Engineer: The target is glycine cleavage system protein H from uncultured Ruegeria sp.

Target sequence: MKYTRDGHWLRSAGEFIQVGLAPQLVQKFGEVIFVELANPDVVLKRGEDVGVVESNKAVSDIVMPLTGAITAVNEVILKHPEFVGNDPLGQGWLFEMAPQQRDELQDLITEDEYLTLVVTA

Starting minibinder sequence: SRLEDRIDAVQKKARRALREVLRRRPQLPPGDVEIMLEEVIDAFKRAQAVRREYEEDGGAASPAERRRRRAELEEAERTLDRVRRRLQ

The two are predicted to dock like this:
């Protein structure tokens, strides 16, 4: 499992990558009540806005962690947004994607590197 | 359906209220913010619970159950109206 500095986790899902939010990031949200995710049938650039998470403590944009196309959206969290906060590594996954720029994978960090960023921030 | 439309309207109103309370938070007393956030979340959850019940029974609810669901949505709306007035 790899991470972005922004607090996405990424793991292999066959030929695709499954994307979610790190537990340390979602802890800051408190109670998640709403999630919105776009699923456009096009390639999106890294950092492009694809959704929103709304909670009792914050409203946070969901952005593409890598340049690529969304291949599946987690429909369960649209009805059960609490899973994003309560089970961020399991049922709270956001979407699957096909990455299109392999050089971007070099910017991903390990879990230990991400945890170090969180502690020193 | 009319019930689904009303659920959607309540939840949209709650989401709008949530965003406004969070936006105004730096200019409001912390105790007021805490109460308003609790009320907004409660209203959203009431509507969400009604939606889950409706989806489970496929519209086979008894008249008493339909009346209770309407009352829950009305209470949620009254709560959101109170929050909106406090923000003005």
């Amino acid at each position: 499992m790899k991470y972005t500095r922004d607090g996405h986790w990424l793991r292999s899902a066959g030929e695709f990558i499954q994307v979610g939010l790190a537990p340390q990031l979602v802890q800051k949200f408190g109670e998640v009540i709403f999630v919105e995710l776009a699923n456009p049938d096009v390639v999106l650039k890294r950092g492009e806005d694809v959704g929103v998470v709304e909670s009792n403590k914050a409203v946070s944009d969901i952005v593409m962690p890598l340049t690529g196309a969304i291949t599946a959206v987690n429909e369960v969290i649209l009805k059960h947004p609490e899973f994003v906060g309560n089970d961020p590594l399991g049922q709270g996954w956001l979407f699957e994607m096909a990455p299109q720029q392999r050089d971007e994978l070099q910017d991903l960090i390990t879990e230990d590197e991400y945890l170090t960023l969180v502690v020193t921030a | 359906s009319r019930l689904e439309d009303r659920i959607d309207a309540v939840q949209k109103k709650a989401r709008r209220a949530l965003r406004e309370v969070l936006r105004r938070r730096p200019q409001l007393p912390p105790g007021d913010v805490e109460i308003m956030l609790e009320e907004v979340i409660d209203a959203f959850k009431r509507a969400q619970a009604v939606r889950r019940e409706y989806e489970e029974d496929g519209g086979a609810a008894s008249p008493a159950e339909r009346r209770r669901r309407r009352a829950e949505l009305e209470e949620a709306e009254r709560t959101l109206d109170r929050v909106r007035r406090r923000l003005q």

All structures and outcomes here are computed predictions, with no experimental test behind them.

The first variant is R25M+L37Y+F44Y+Q48L. How does it compare with the start?

Analyst: Binder Arg25 is in helix 1, and the other three are in helix 2. The start has no reliably modelled placement on the target, so their contacts are unknown. The variant comes out behind in the prediction. It has no reliable placement either, so contacts cannot explain the loss. The start remains the reference, meaning the best design so far.

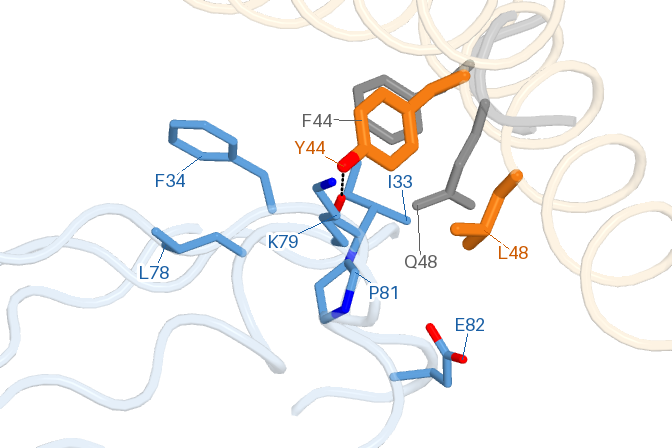
F44Y and Q48L near target Ile33, Phe34, Lys79 and Pro81, with old side chains in gray, new ones in orange and target residues in blue. Only one of the repeated predictions is pictured each time, with dashes for its possible hydrogen bonds; some don't hold up in repeat predictions, and the text doesn't count them.

Engineer: What about F44M alone, exchanging that helix 2 ring for a flexible hydrophobic chain?

Analyst: It is predicted to be beneficial and becomes the reference. The binder now takes a defined position, with its Met44 against target Phe34. Methionine may adapt to this strand surface more readily than a rigid ring can.

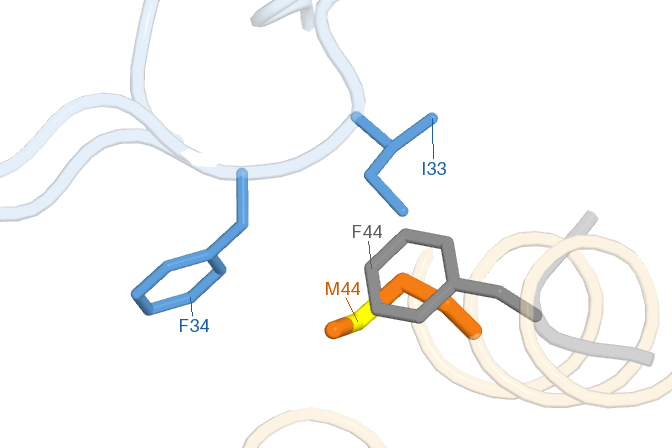
F44M beside target Ile33 and Phe34.

Engineer: What does Q48F do, one turn further along helix 2?

Analyst: Binder Gln48 hydrogen-bonds to the backbone of target Ile33 and rests against target Pro81. With the replacement, predicted binding is reduced and the placement becomes uncertain. Phenylalanine cannot make that hydrogen bond, and its ring may fit poorly. Gln48 stays.

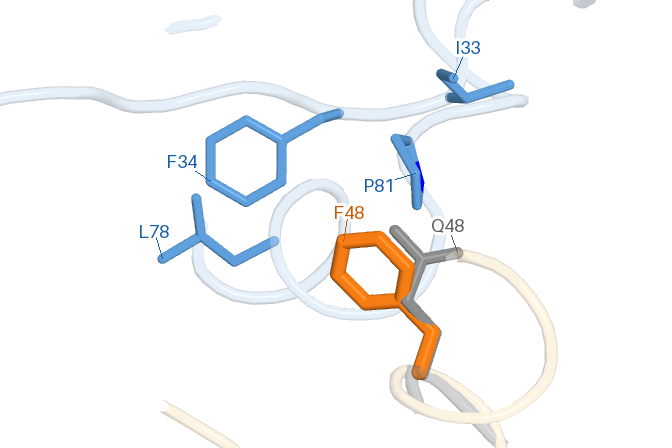
Q48F laid onto the reference's pose, with target Ile33, Phe34, Leu78 and Pro81.

Engineer: And Q48L+R51W?

Analyst: Binder Gln48 has those same contacts, while Arg51, also in helix 2, has no lasting partner on the target. The pair gives a predicted gain and is carried forward. Leu48 lies against target Lys79 and Pro81, and Trp51 against target Leu78 and Lys79. Binder Ile41 also picks up target Glu31, and binder Met44 picks up target Ile33. Broader nonpolar packing probably outweighs the lost hydrogen bond, though neither replacement can be credited alone.

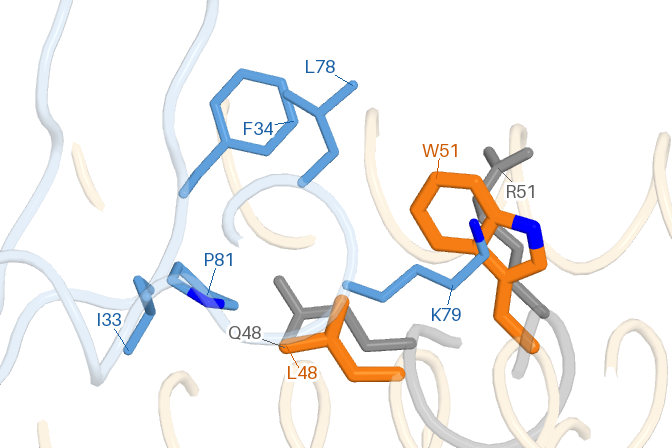
Q48L+R51W with target Ile33, Phe34, Leu78, Lys79 and Pro81.

Engineer: How does L18F fare in helix 1?

Analyst: Binder Leu18 nestles against target Ile33, Glu54 and Ser55. The replacement is predicted to be strongly deleterious, and no dependable binding mode remains. Both side chains are hydrophobic, so the likely problem is the size or shape of the ring. The reference keeps leucine.

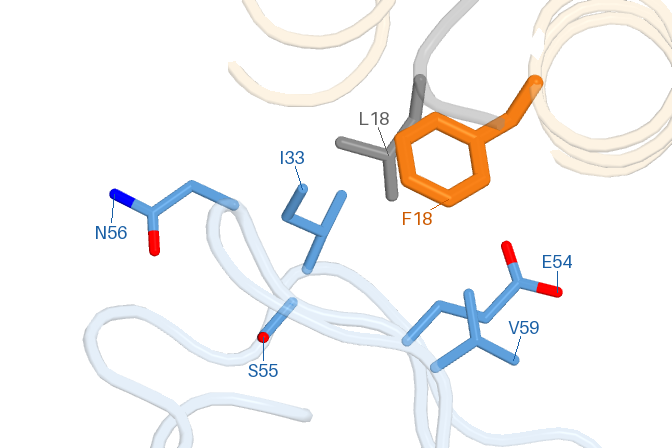
L18F among target Ile33, Glu54, Ser55, Asn56 and Val59.

Engineer: What about the same exchange in helix 2, L48F?

Analyst: Binder Leu48 touches target Lys79 and Pro81. Predicted binding is much weaker with phenylalanine, and the complex is poorly defined, so Leu48 stays. The ring has now lost to both glutamine and leucine here, which suggests that the site has little room for it.

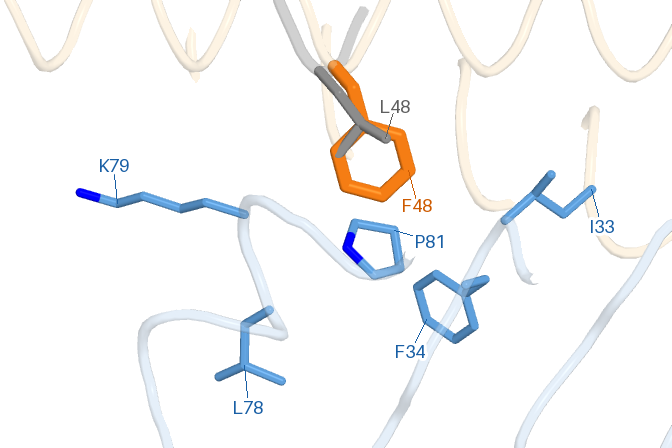
L48F with target Ile33, Phe34, Leu78, Lys79 and Pro81.

Engineer: What happens with L18M+I41V+R52E+E55D?

Analyst: Besides binder Leu18, this changes three helix 2 residues. Ile41 contacts target Glu31, Ile33 and Asn56. Arg52 lies along target Lys79 and His80 and hydrogen-bonds to the Lys79 backbone, while Glu55 touches that lysine and forms a salt bridge with it. The variant comes out far behind in the prediction and is dropped. Its placement is unclear. Glutamate at 52 cannot donate arginine's hydrogen bond, but any of the four replacements could contribute.

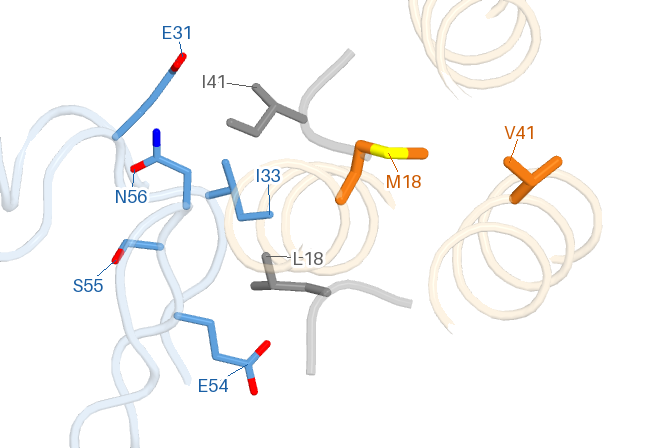
L18M and I41V laid onto the reference's pose, with target Glu31, Ile33, Glu54, Ser55 and Asn56.

Engineer: And Q11N+L22K+V40L+K45R?

Analyst: In binder helix 1, Gln11 grazes target Phe34, and Leu22 sits against target Lys57 and Ala58. In helix 2, Val40 brushes target Ile33, and Lys45 forms a salt bridge with target Glu31. The result is a large predicted loss with no trustworthy pose, so the reference stands. Putting a positive charge in place of leucine beside target Lys57 is one possible cause, though it is not isolated.

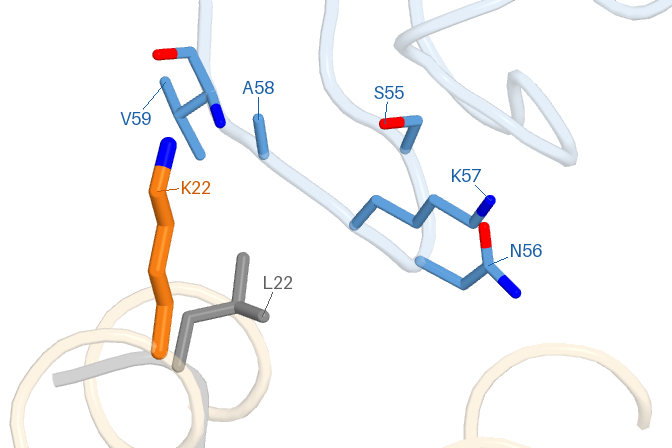
L22K laid onto the reference's pose, with target Ser55 through Val59.

Engineer: How about I41L+L48R?

Analyst: Binder Ile41 meets target Glu31, Ile33 and Asn56, and binder Leu48 covers target Lys79 and Pro81. Predicted binding is sharply reduced, and neither replacement is kept. The new contacts cannot be read reliably. Arginine may be repelled by target Lys79, and the altered branching at 41 could also matter.

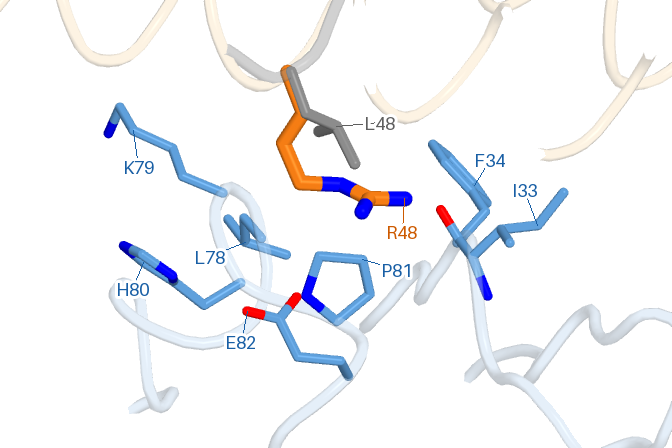
L48R laid onto the reference's pose, with target Ile33, Phe34 and Leu78 through Glu82.

Engineer: What does Q11K do by itself?

Analyst: Binder Gln11 makes only glancing contact with target Phe34. Lysine comes out ahead in the prediction and joins the reference. It too just skims Phe34, while binder Leu48 loses its contact with target Lys79, so the contacts do not explain the gain. Extra positive charge might suit this acidic target.

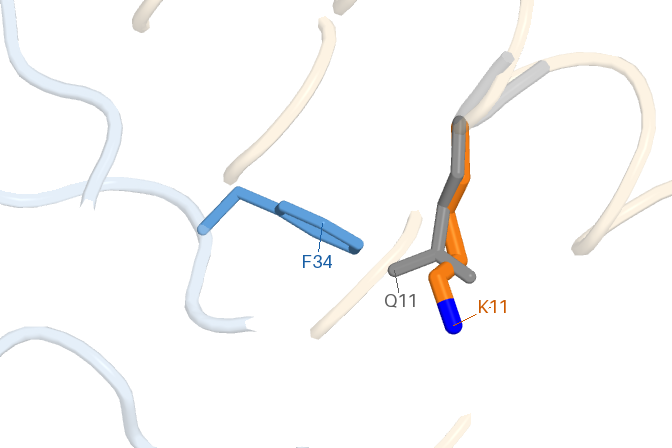
Q11K beside target Phe34.

Engineer: And L48I, which only moves a branch in the side chain?

Analyst: Binder Leu48 now rests on target Pro81 alone. Isoleucine is predicted to be highly deleterious, leaving the binder without a clear placement, so leucine stays. Branching next to the backbone may spoil the fit, and it is less favorable in a helix. Together with the phenylalanine results, this suggests that hydrophobicity alone is not enough here.

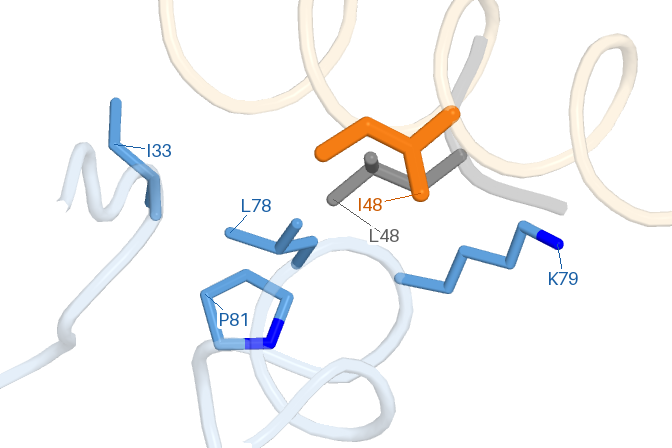
L48I with target Ile33, Leu78, Lys79 and Pro81.

Engineer: What is the prediction for R19A+I41R?

Analyst: Binder Arg19, in helix 1, forms a salt bridge with target Glu54 and touches target Val59. Binder Ile41 still meets target Glu31, Ile33 and Asn56. Predicted binding is far weaker, the arrangement is uncertain, and the pair is discarded. Alanine cannot keep the salt bridge, and arginine may be too long for position 41, but the two effects cannot be separated.

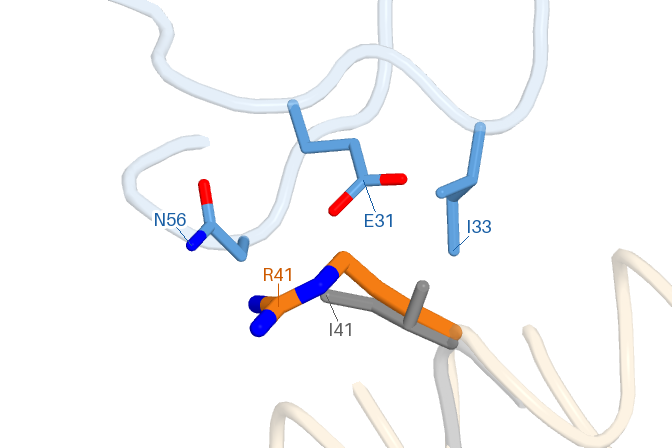
I41R laid onto the reference's pose, with target Glu31, Ile33 and Asn56.

Engineer: How does D5A+K12L+I41S+E55D compare?

Analyst: Binder Asp5 and Lys12, in helix 1, have no persistent target contacts. Ile41 has the same three partners, and binder Glu55 at this stage touches target Lys79 without a salt bridge. Predicted binding is improved, and all four replacements enter the reference. Ser41 hydrogen-bonds to target Glu31 and still touches target Ile33, while binder Leu37 takes up contact with target Asn56. Asp55 lies against target Lys79 and forms a salt bridge with it. Ala5 and Leu12 remain off the interface. The new polar contacts may account for the gain, but no replacement is isolated.

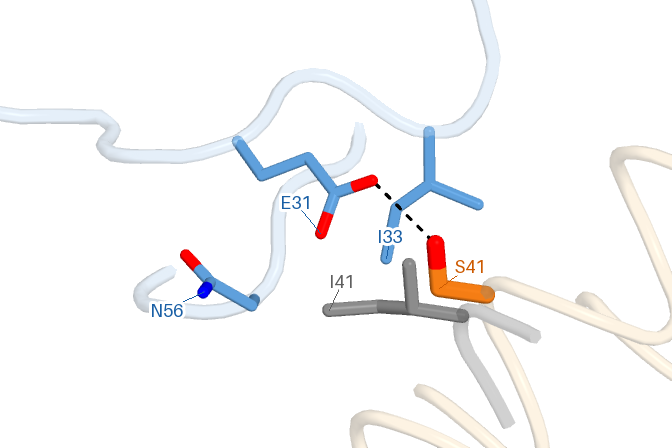
I41S with target Glu31, Ile33 and Asn56.

Engineer: What about L22H+R25I+M44F+R52N?

Analyst: Binder Leu22 contacts target Lys57 and Ala58, and binder Met44 contacts target Ile33 and Phe34. Binder Arg25 and Arg52 hydrogen-bond to the target backbone at Lys57 and Lys79, respectively. This variant brings a large predicted loss and is set aside. It has no well-defined pose. Both backbone bonds are probably lost, and position 44 returns to the phenylalanine that methionine outperforms, so several causes are plausible.

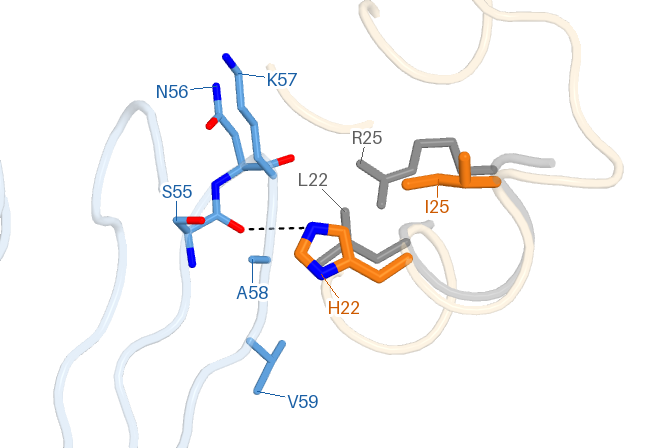
L22H and R25I with target Ser55 through Val59.

Engineer: And R52Q alone?

Analyst: Along with its backbone hydrogen bond, binder Arg52 lies against target Lys79 and His80. Glutamine comes out far behind in the prediction, so arginine stays. The binder still has a defined position, but its Gln52 only brushes those two residues and lacks the backbone bond. Arginine's reach and its charged, hydrogen-donating tip appear to matter.

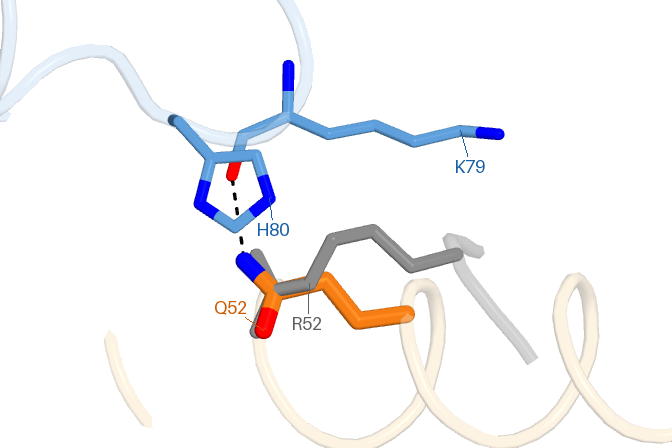
R52Q beside target Lys79 and His80.

Engineer: What comes of L18R+R25Q+L37I+M44Y?

Analyst: Binder Leu18 and Met44 both touch target Ile33 among their partners, binder Arg25 bonds to the target backbone at Lys57, and binder Leu37 touches target Asn56. Predicted binding is greatly reduced, with no reliable placement, and the reference holds. Burying a charge at 18 or putting a ring at 44 could disrupt the packing, though the other two replacements may share the blame.

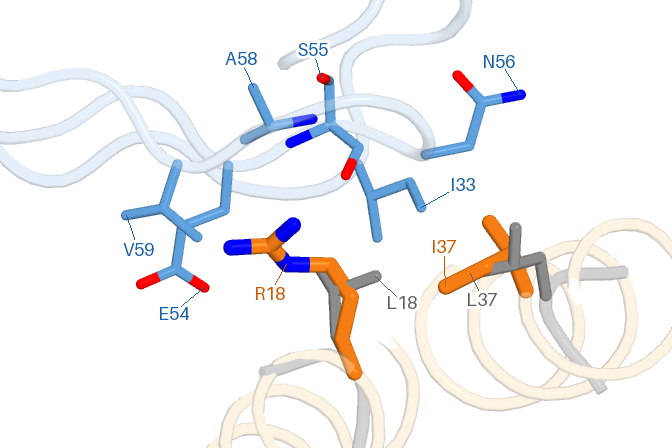
L18R and L37I laid onto the reference's pose, with target Ile33, Glu54, Ser55, Asn56, Ala58 and Val59.

Engineer: How does the charge reversal R70E fare?

Analyst: Binder Arg70 is in helix 3 and makes no sustained contact with the target. The replacement is predicted to be deleterious and is not kept. Glu70 makes none either, so contacts offer no explanation. Long-range repulsion from the acidic target is one possibility.

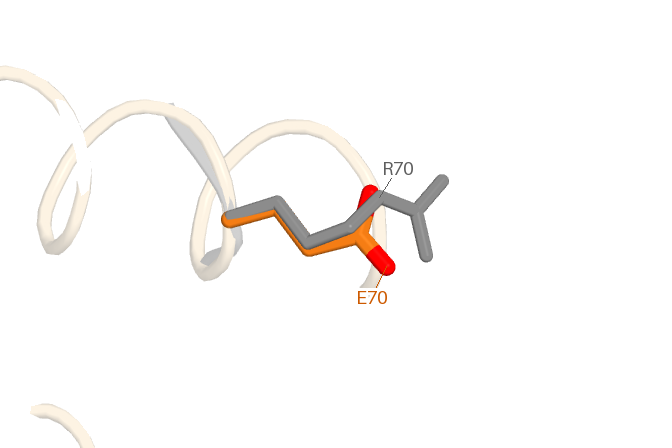
R70E, with no target residue close enough to be drawn.

Engineer: And R2A+R52Q?

Analyst: Binder Arg2, in helix 1, has no regular target partner, while binder Arg52 engages target Lys79 and His80. Predicted binding is much weaker, and the reference is retained. Ala2 stays off the interface. This time Gln52 lies against both target residues and hydrogen-bonds to His80, yet it still lacks the bond to the Lys79 backbone. Both glutamine variants thus suggest that this bond or arginine's charge is hard to replace, although R2A may contribute here.

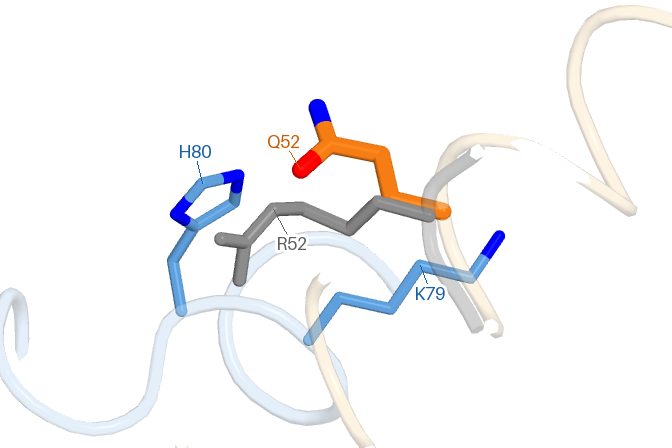
R52Q with target Lys79 and His80.

Engineer: Which design is best overall?

Analyst: The current reference, which carries D5A+Q11K+K12L+I41S+F44M+Q48L+R51W+E55D. It comes out far ahead of the start in the prediction, and its interface is modelled with confidence.

Final sequence: SRLEARIDAVKLKARRALREVLRRRPQLPPGDVEIMLEEVSDAMKRALAVWREYDEDGGAASPAERRRRRAELEEAERTLDRVRRRLQ

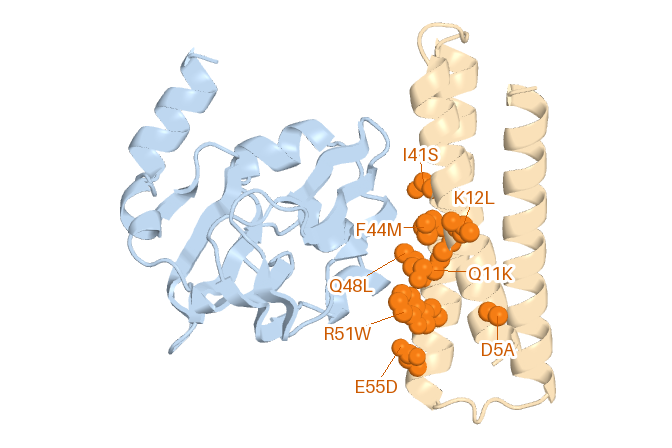
The whole final complex, with the target in pale blue, the binder in pale orange and side chains that differ from the start as orange spheres.

Engineer: What does this target want from a binder?

Analyst: The predictions favor two helices that combine closely fitted nonpolar side chains with polar contacts. Binder Leu18 and the flexible Met44 share target Ile33, with Met44 also covering target Phe34. Binder Leu22 and Leu37 cover the target stretch from Asn56 to Ala58, and binder Leu48 and Trp51 cover the patch formed by target Leu78, Lys79 and Pro81.

Around that packing, the favored design meets the target's acids with positive side chains: binder Arg15 pairs with target Glu36 and Glu54, Arg19 with target Glu54, and Lys45 with target Glu31. The binder's small Ser41 also hydrogen-bonds to that glutamate, and its Asp55 pairs with target Lys79. Binder Arg25 and Arg52 reach the target backbone at Lys57 and Lys79.

Single replacements give the clearest support for leucine at binder positions 18 and 48, methionine at 44 and arginine at 52. The results at 11 and 70 hint that positive charge also helps outside the main contacts. The other preferences rest on combined replacements or modelled contacts alone. The predictions argue against phenylalanine at 18, 44 or 48, isoleucine at 48, shortening Arg52 to glutamine, and reversing the charge at 70.